Scientist: What surface of the target does this binder cover?

Colleague: The target is CheD, a probable chemoreceptor glutamine deamidase from Phycisphaerae. The binder, a 66-residue miniprotein, covers an exposed strand edge and the helix beside it. Every structure and binding effect we discuss comes from computation, and none has been measured in a laboratory.

Scientist: Here is the target sequence: MLSTSRNITVQVSDARVSRDPDSVLVTYSLGSCIAATFYDPAIRIGGMIHYQLPSSTMDPARAAREPLMFADTGMKLLLDHMVSAGADRRRIIAKLAGGAAMDNGPKGFEIGNRNFLAARKLLWQFGIMIKGQEVGGNVPRNMYLTIADGTVTIKANGIEKTI

And here is the starting binder: MLVFKFEFKGKELTAVLTDDGAAPVYDENGRFIFIDLKHFRLPSDSEEDKKKVKEEVIEDVKKMLQ

Modelled complex:
């Protein structure tokens, strides 16, 4: 019998947590933005964030209104809600995608790279290990987190890759 | 913090609007299903604003769970 799944879309500057084994968290069109997944494999709770900018210090007033737009405020919120839902932060693994140089020359490339470096630093500070990544380059990506088993798939240029 | 119930596909779900604007959702047995971390805002404690934000959360959750 084929399994069925339900896609739960994570929009730009948005985040979701799911424990429904029939769900897949998906985000589309990762250019210079980064998507991060958190997954606790023991209780099979997963989360995903799609953030645009590396630090709330760039615009503190906007970060207060839209904390999910920024890596630091957004990933902290995602982690805290994962833990409130029953996850153990010592078990959580992370995977990253995005950070591409898409629409601009050096400036666009710089923002994508800064978004990635922010995630690395924050996850190190949180004590969360990165177990897979598909970052950089110059193509847009879609990212899928299957809640049932924590599998993360990246789709870019018609090619699928599990990370 | 605002707690409310709504019906979806014949099941009664419970949503919670947390002070930081997130909306965790639980099934009729009280088990966690998912959290909508979209930053929902309750501009005042009036009954009109509470009703509006409940409707906003419910609509977003139903769209996500369809």
């Amino acid at each position: 019998m084929l399994s069925t799944s339900r896609n739960i879309t994570v929009q730009v500057s948005d985040a979701r947590v799911s424990r429904d084994p029939d769900s897949v968290l998906v985000t589309y069109s990762l250019g210079s933005c980064i998507a991060a997944t958190f997954y606790d494999p023991a209780i099979r709770i997963g989360g995903m964030i799609h953030y645009q900018l590396p630090s709330s210090t760039m615009d503190p007033a906007r970060a207060a209104r839209e904390p999910l737009m920024f890596a630091d405020t957004g990933m902290k919120l995602l982690l805290d809600h994962m833990v409130s839902a029953g996850a153990d932060r010592r078990r959580i693994i992370a995977k990253l995608a995005g950070g591409a140089a898409m629409d601009n020359g050096p400036k666009g490339f710089e923002i994508g790279n800064r978004n990635f470096l922010a995630a690395r630093k924050l996850l190190w500070q949180f004590g969360i290990m990165i177990k897979g990544q598909e970052v950089g380059g110059n193509v847009p990506r879609n990212m899928y987190l299957t809640i049932a088993d924590g599998t993360v798939t990246i789709k870019a240029n018609g090619i699928e890759k599990t990370i | 913090m605002l707690v409310f119930k709504f019906e979806f596909k014949g099941k009664e779900l419970t949503a919670v609007l947390t002070d930081d604007g997130a909306a965790p959702v639980y099934d009729e047995n009280g088990r966690f299903i998912f959290i909508d971390l979209k930053h929902f805002r309750l501009p005042s404690d009036s009954e009109e604003d509470k009703k509006k934000v409940k409707e906003e959360v419910i609509e977003d959750v139903k769209k996500m769970l369809q």

How do they fit together?

Colleague: Binder residues I33, I35 and L37 form backbone hydrogen bonds with target residues R19, V17 and A15, respectively. The binder's D20, A22, I35 and L37 gather around target H81 on the helix, while its D36 and D60 form salt bridges with target R16. Each round is compared with the reference, the best design up to that point.

Scientist: The first mutation is D36S. Besides bridging to target R16, binder D36 lies near the like-charged target D14. Should I expect D36S to boost binding?

Colleague: No, expect essentially no change. Serine hydrogen-bonds to target R16, and binder M64 picks up target I8. Losing the salt bridge may offset relieving the repulsion. The starting design remains the reference.

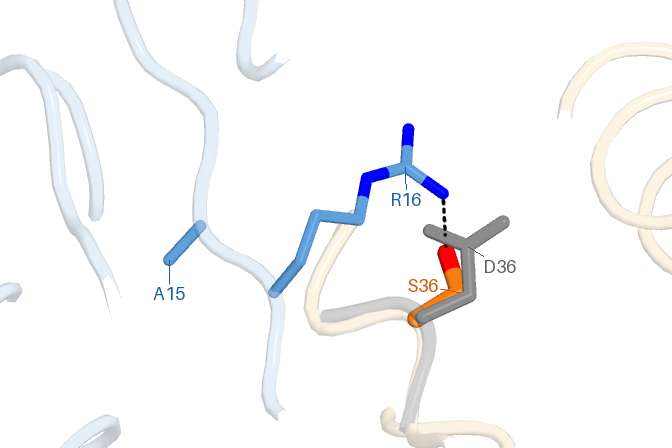
D36S beside target A15 and R16, with the old side chain in gray, the new one in orange and target residues in blue. In every panel, a dashed line is a polar contact in that particular model; the description keeps to bonds found in a majority of the models.

Scientist: Binder K38, in a loop, only grazes target D14, A15, R16 and L68. Is the K38G variant going to bind worse?

Colleague: No, it is predicted to bind better, and it becomes the reference. Glycine just brushes target R16, binder M64 gains target I8, and binder D36 is no longer close to target D14. Perhaps the lysine contributed little and a more flexible loop lets its neighbors settle.

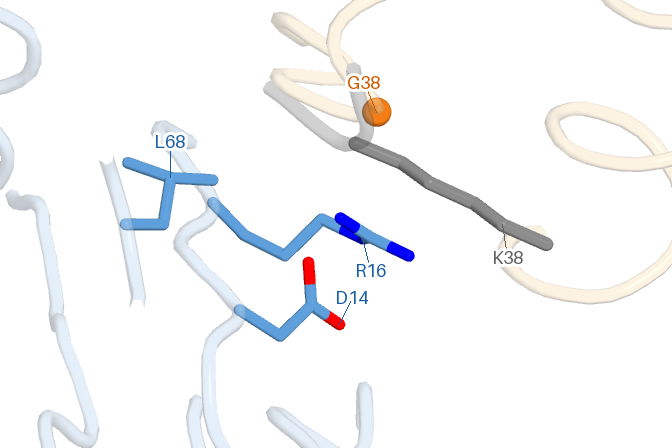
K38G with target D14, R16 and L68.

Scientist: Binder F34, on the pairing strand, rests against target R16. Does F34V leave binding unchanged?

Colleague: No, predicted binding drops sharply, and the variant cannot be placed on the target with confidence. The ring's contact may matter in this design, but without a reliable structure that is a guess.

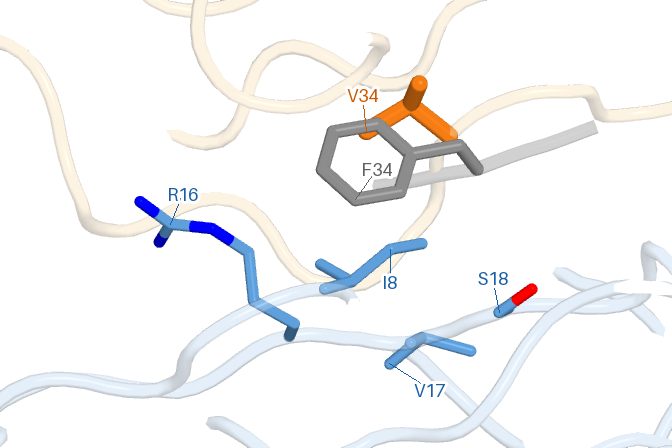
F34V laid onto the earlier design's pose, with target I8, R16, V17 and S18.

Scientist: F34E replaces that same ring with an acid. Does this variant bind more tightly than the reference?

Colleague: No, less tightly, by the prediction. Glutamate forms a salt bridge with target R6 and touches target S18, but it sits near the target's D20, and binder D36 is again close to target D14. Those repulsions and the lost ring may outweigh the new bridge.

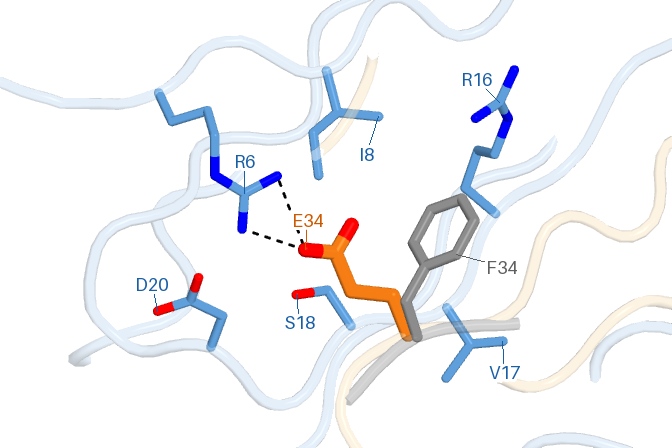
F34E among target R6, I8, R16, V17, S18 and D20.

Scientist: Binder R31, in a loop, is near another positive charge, target R19. Should I expect R31W to boost binding?

Colleague: No, expect a decline. Tryptophan lies against target R19 and binder L37 gains target L78, but binder H39 loses target P67, and binder D36 approaches target D14. Removing one repulsion seems not to pay for the disturbances elsewhere.

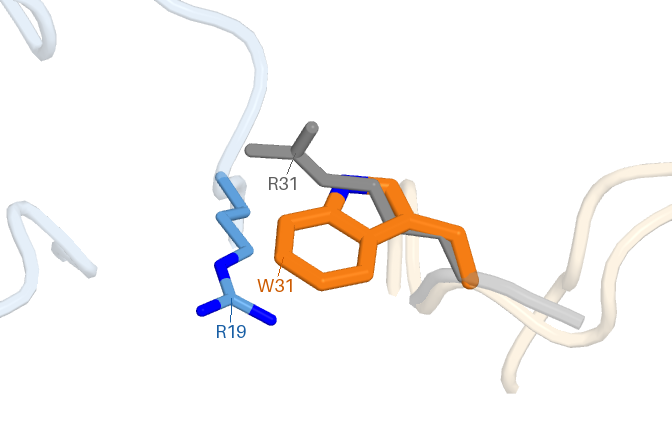
R31W next to target R19.

Scientist: Binder A22 sits against target H81. Is the A22E variant going to bind worse?

Colleague: Yes, far worse in the prediction, with no trustworthy placement. Alanine's methyl group suits a close approach to the helix, and a longer, charged side chain probably cannot fit there.

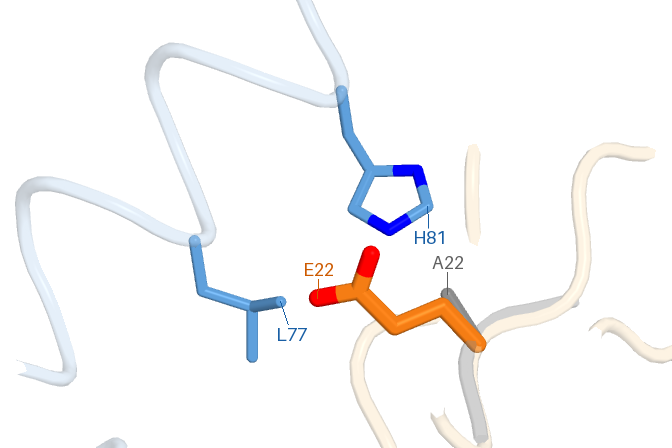
A22E laid onto the earlier design's pose, with target L77 and H81.

Scientist: R31K keeps the binder's positive charge near target R19. Does it leave binding unchanged?

Colleague: No, computed binding goes down steeply, and again no dependable complex emerges. The contacts don't explain so large an effect from so mild a swap.

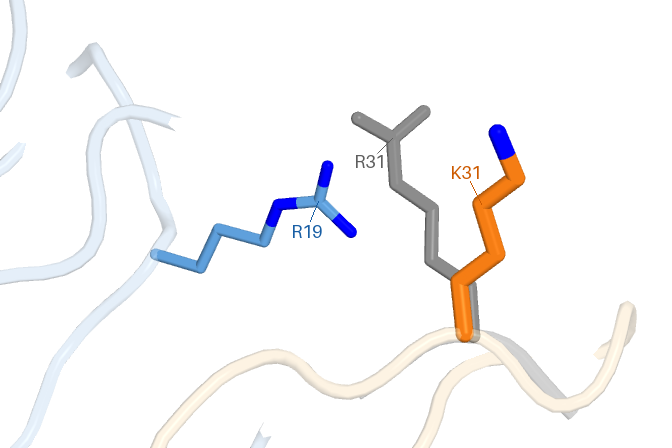
R31K next to target R19.

Scientist: Binder I35 pairs with the backbone of target V17, and its side chain touches both V17 and target H81. Does the I35M variant bind more tightly than the reference?

Colleague: Yes, it is predicted to bind much more tightly, so the reference now carries K38G and I35M. Methionine keeps the backbone bond and the H81 contact, though it no longer packs against V17. Binder R31 now leans on target R19, and binder D36 on target R16. My inference is that a flexible, unbranched side chain lets the partners seat better, even though binder H39 loses target P67 and D36 is back near target D14.

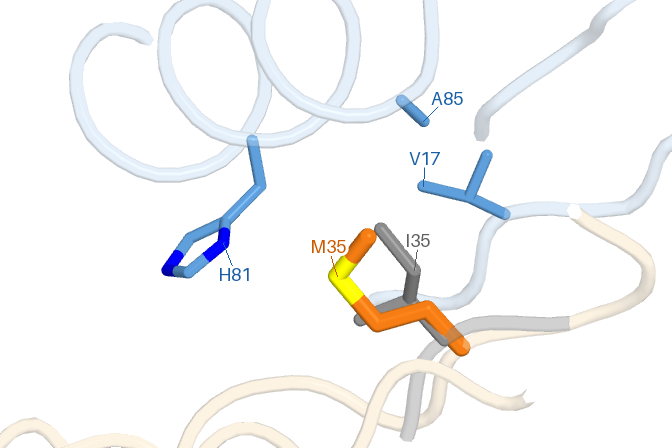
I35M with target V17, H81 and A85.

Scientist: Binder R31 now touches target R19, despite their like charges. Should I expect R31K to boost binding in this background?

Colleague: No, expect about the same binding, so arginine stays. Lysine makes the same contact and carries the same charge. Since this swap fared so poorly before I35M, the methionine may have made the interface more tolerant.

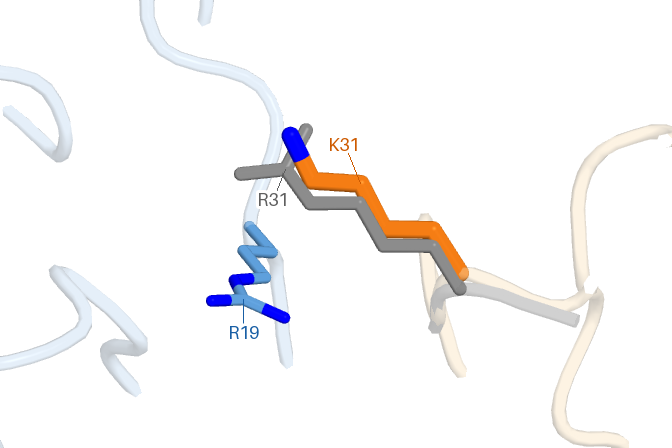
R31K beside target R19.

Scientist: Binder D36 currently packs against target R16 and bridges to it, with target D14 nearby. Is the D36S variant going to bind worse?

Colleague: No, better this time, according to the prediction, and D36S joins the reference. Serine hydrogen-bonds to target R16 without bringing a negative charge near target D14. It made the same trade in the first round for no gain, so the benefit apparently depends on K38G, I35M or both.

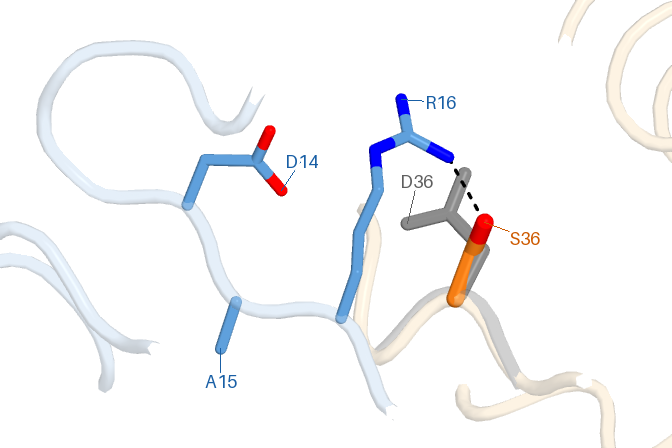
D36S with target D14, A15 and R16.

Scientist: Binder L37 bonds to the backbone of target A15 and nestles among target A15, L77, L78 and H81. Does L37Y leave binding unchanged?

Colleague: No, predicted binding falls a long way, and the variant has no convincing position on the target. Leucine suits this largely hydrophobic recess between strand and helix. Tyrosine is probably too large, and its hydroxyl would be costly to bury.

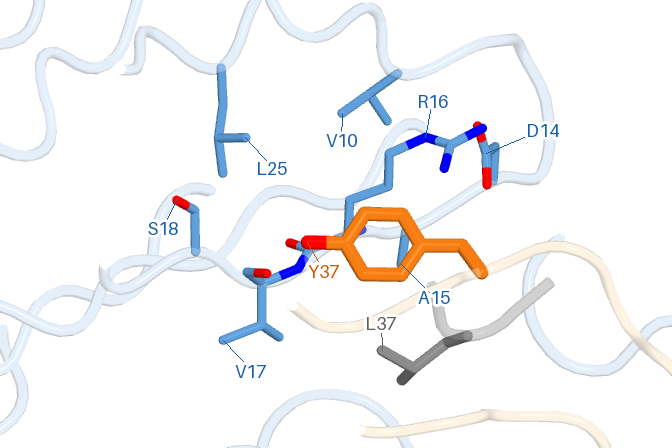
L37Y laid onto the earlier design's pose, with target V10, D14, A15, R16, V17, S18 and L25.

Scientist: Binder R41, in a loop, makes only glancing contact with target R65. Does the R41I variant bind more tightly than the reference?

Colleague: No, it is expected to bind far less tightly, and how it would dock is uncertain. So faint a contact doesn't account for that. Arginine might support the binder's own loop shape.

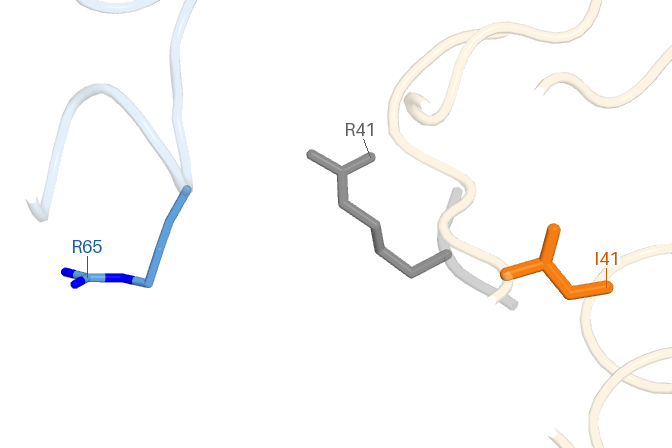
R41I laid onto the earlier design's pose, with target R65.

Scientist: Binder M35 has its backbone bond to target V17 and, in this reference, touches both V17 and target H81. Should I expect M35L to boost binding?

Colleague: No, expect a large decline. Leucine keeps all those contacts, but binder L37 loses target L77. A branched side chain may hold the strand slightly out of place, which would also fit methionine's predicted advantage over isoleucine.

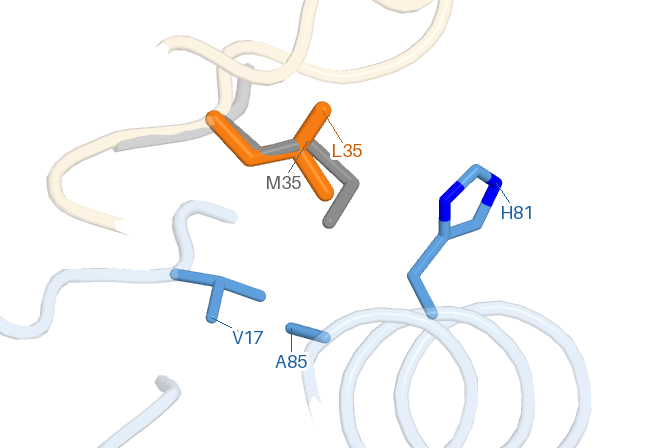
M35L with target V17, H81 and A85.

Scientist: Binder F34 now lies against target I8 and R16. Is the F34V variant going to bind worse here?

Colleague: No, the prediction is better, and F34V is carried into the reference. Valine and binder F32 both touch target S18, while binder S36 trades its hydrogen bond to target R16 for packing against it. Valine favors strands, which may help once the ring is dispensable. The same mutation was predicted to be very damaging before I35M and D36S, though we can't tell which of them made the difference.

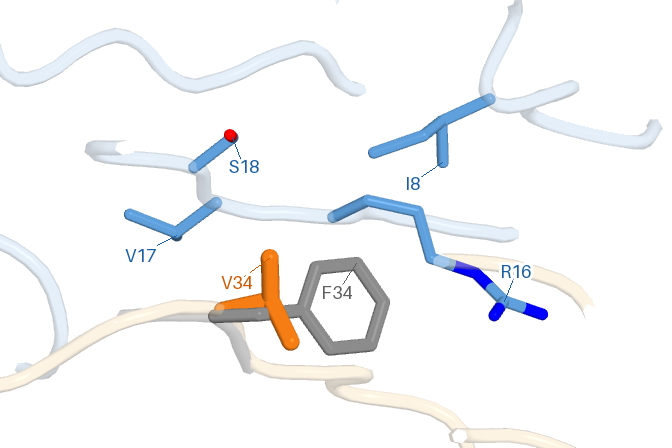
F34V with target I8, R16, V17 and S18.

Scientist: The binder's own D20, in a loop, hydrogen-bonds to target H81. Does D20T leave binding unchanged?

Colleague: No, computed binding goes down. Threonine still hydrogen-bonds to H81, and binder H39 gains target L68, so the contacts offer no clear cause. A carboxylate may simply be the better partner for histidine.

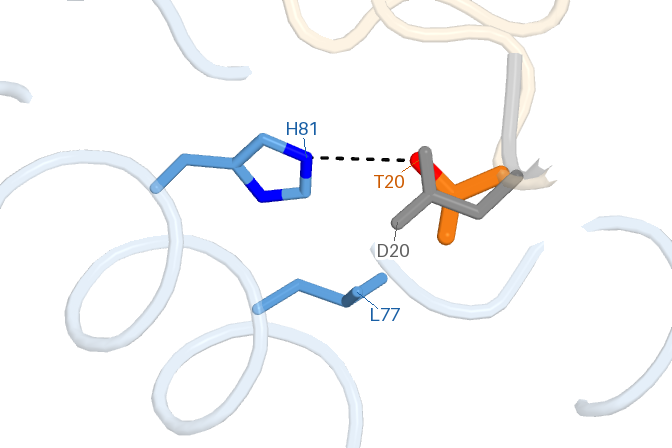
D20T with target L77 and H81.

Scientist: Back to binder M35, which pairs with target V17 and rests on target H81. Does the M35E variant bind more tightly than the reference?

Colleague: No, far less tightly in the prediction. The binder shifts position and glutamate finds no stable partner. Binder A22 loses target H81, and binder M64 loses target R16. Burying a charge where methionine sat is probably too costly.

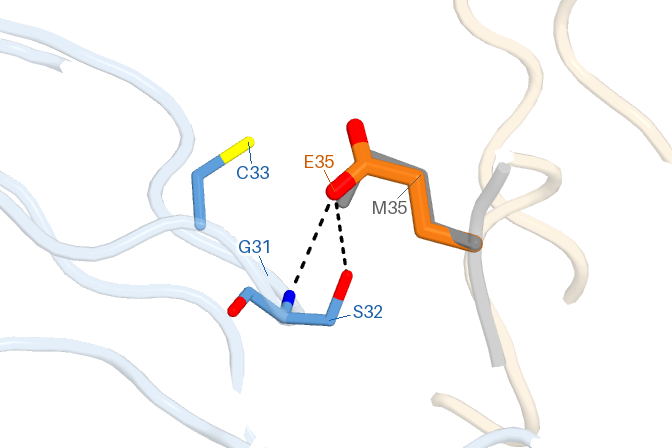
M35E with the old binder laid onto the new pose, showing target G31, S32 and C33.

Scientist: M35D puts a shorter acid in that spot by target V17 and H81. Should I expect it to boost binding?

Colleague: No, expect a steep decline. Aspartate keeps the backbone bond to V17 and hydrogen-bonds to H81, but that apparently cannot replace methionine's nonpolar packing.

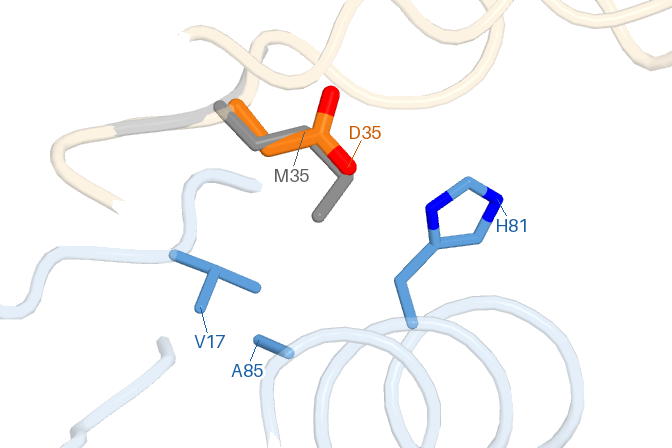
M35D with target V17, H81 and A85.

Scientist: M35F offers target V17 and H81 an aromatic ring in place of methionine. Is that variant going to bind worse?

Colleague: Yes, it is predicted to be far worse. Phenylalanine keeps the backbone bond and touches both residues. Binder S36 even regains its hydrogen bond to target R16, and binder Q66 makes a backbone hydrogen bond with target R6. The contacts don't explain the loss, but a rigid ring may fit less well than a flexible chain.

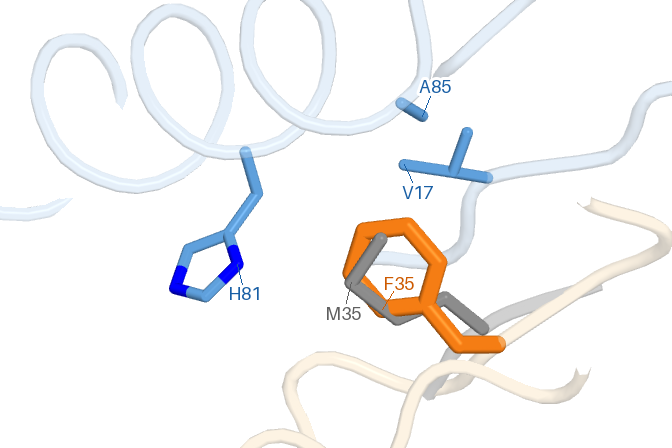
M35F with target V17, H81 and A85.

Scientist: Which design comes out best overall?

Colleague: The one with K38G, I35M, D36S and F34V. It is predicted to bind far better than the start, and its modelled interface is confident.

Its sequence is: MLVFKFEFKGKELTAVLTDDGAAPVYDENGRFIVMSLGHFRLPSDSEEDKKKVKEEVIEDVKKMLQ

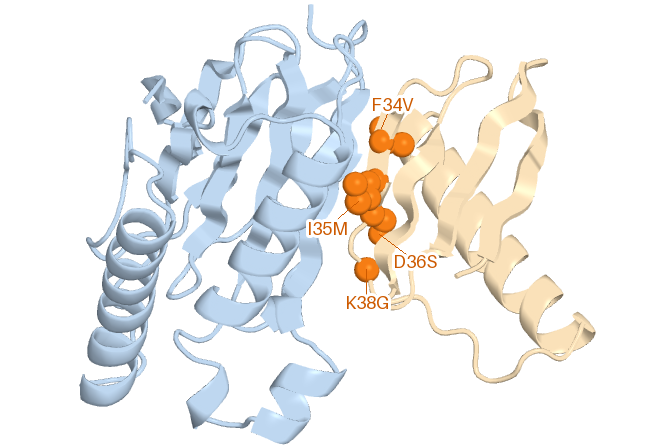
The whole final complex, with the target in pale blue, the binder in pale orange and side chains that differ from the start as orange spheres.

Scientist: So what does this target want from a binder?

Colleague: The predictions favor a strand whose backbone, at binder positions 33, 35 and 37, pairs with target R19, V17 and A15. Position 35 does best with methionine against target H81, ahead of the branched, aromatic and acidic alternatives tried. Binder L37 fills the hydrophobic recess by target L77 and L78, while the small A22 and acidic D20 also meet target H81. Binder F32 covers target V17, S18, R19 and A85, and binder D60 and M64 hold target R16 with a salt bridge and packing.

They also favor glycine at binder position 38 and, with methionine in place, serine at 36 and then valine at 34. Those last two mutations help only in later backgrounds, so a rejected mutation can merit another try. Keep a basic residue at binder position 31 and arginine at 41, although the contacts don't say why. Avoid tyrosine at 37 and acids at 22, 34 or 35, even when they offer a new salt bridge or hydrogen bond.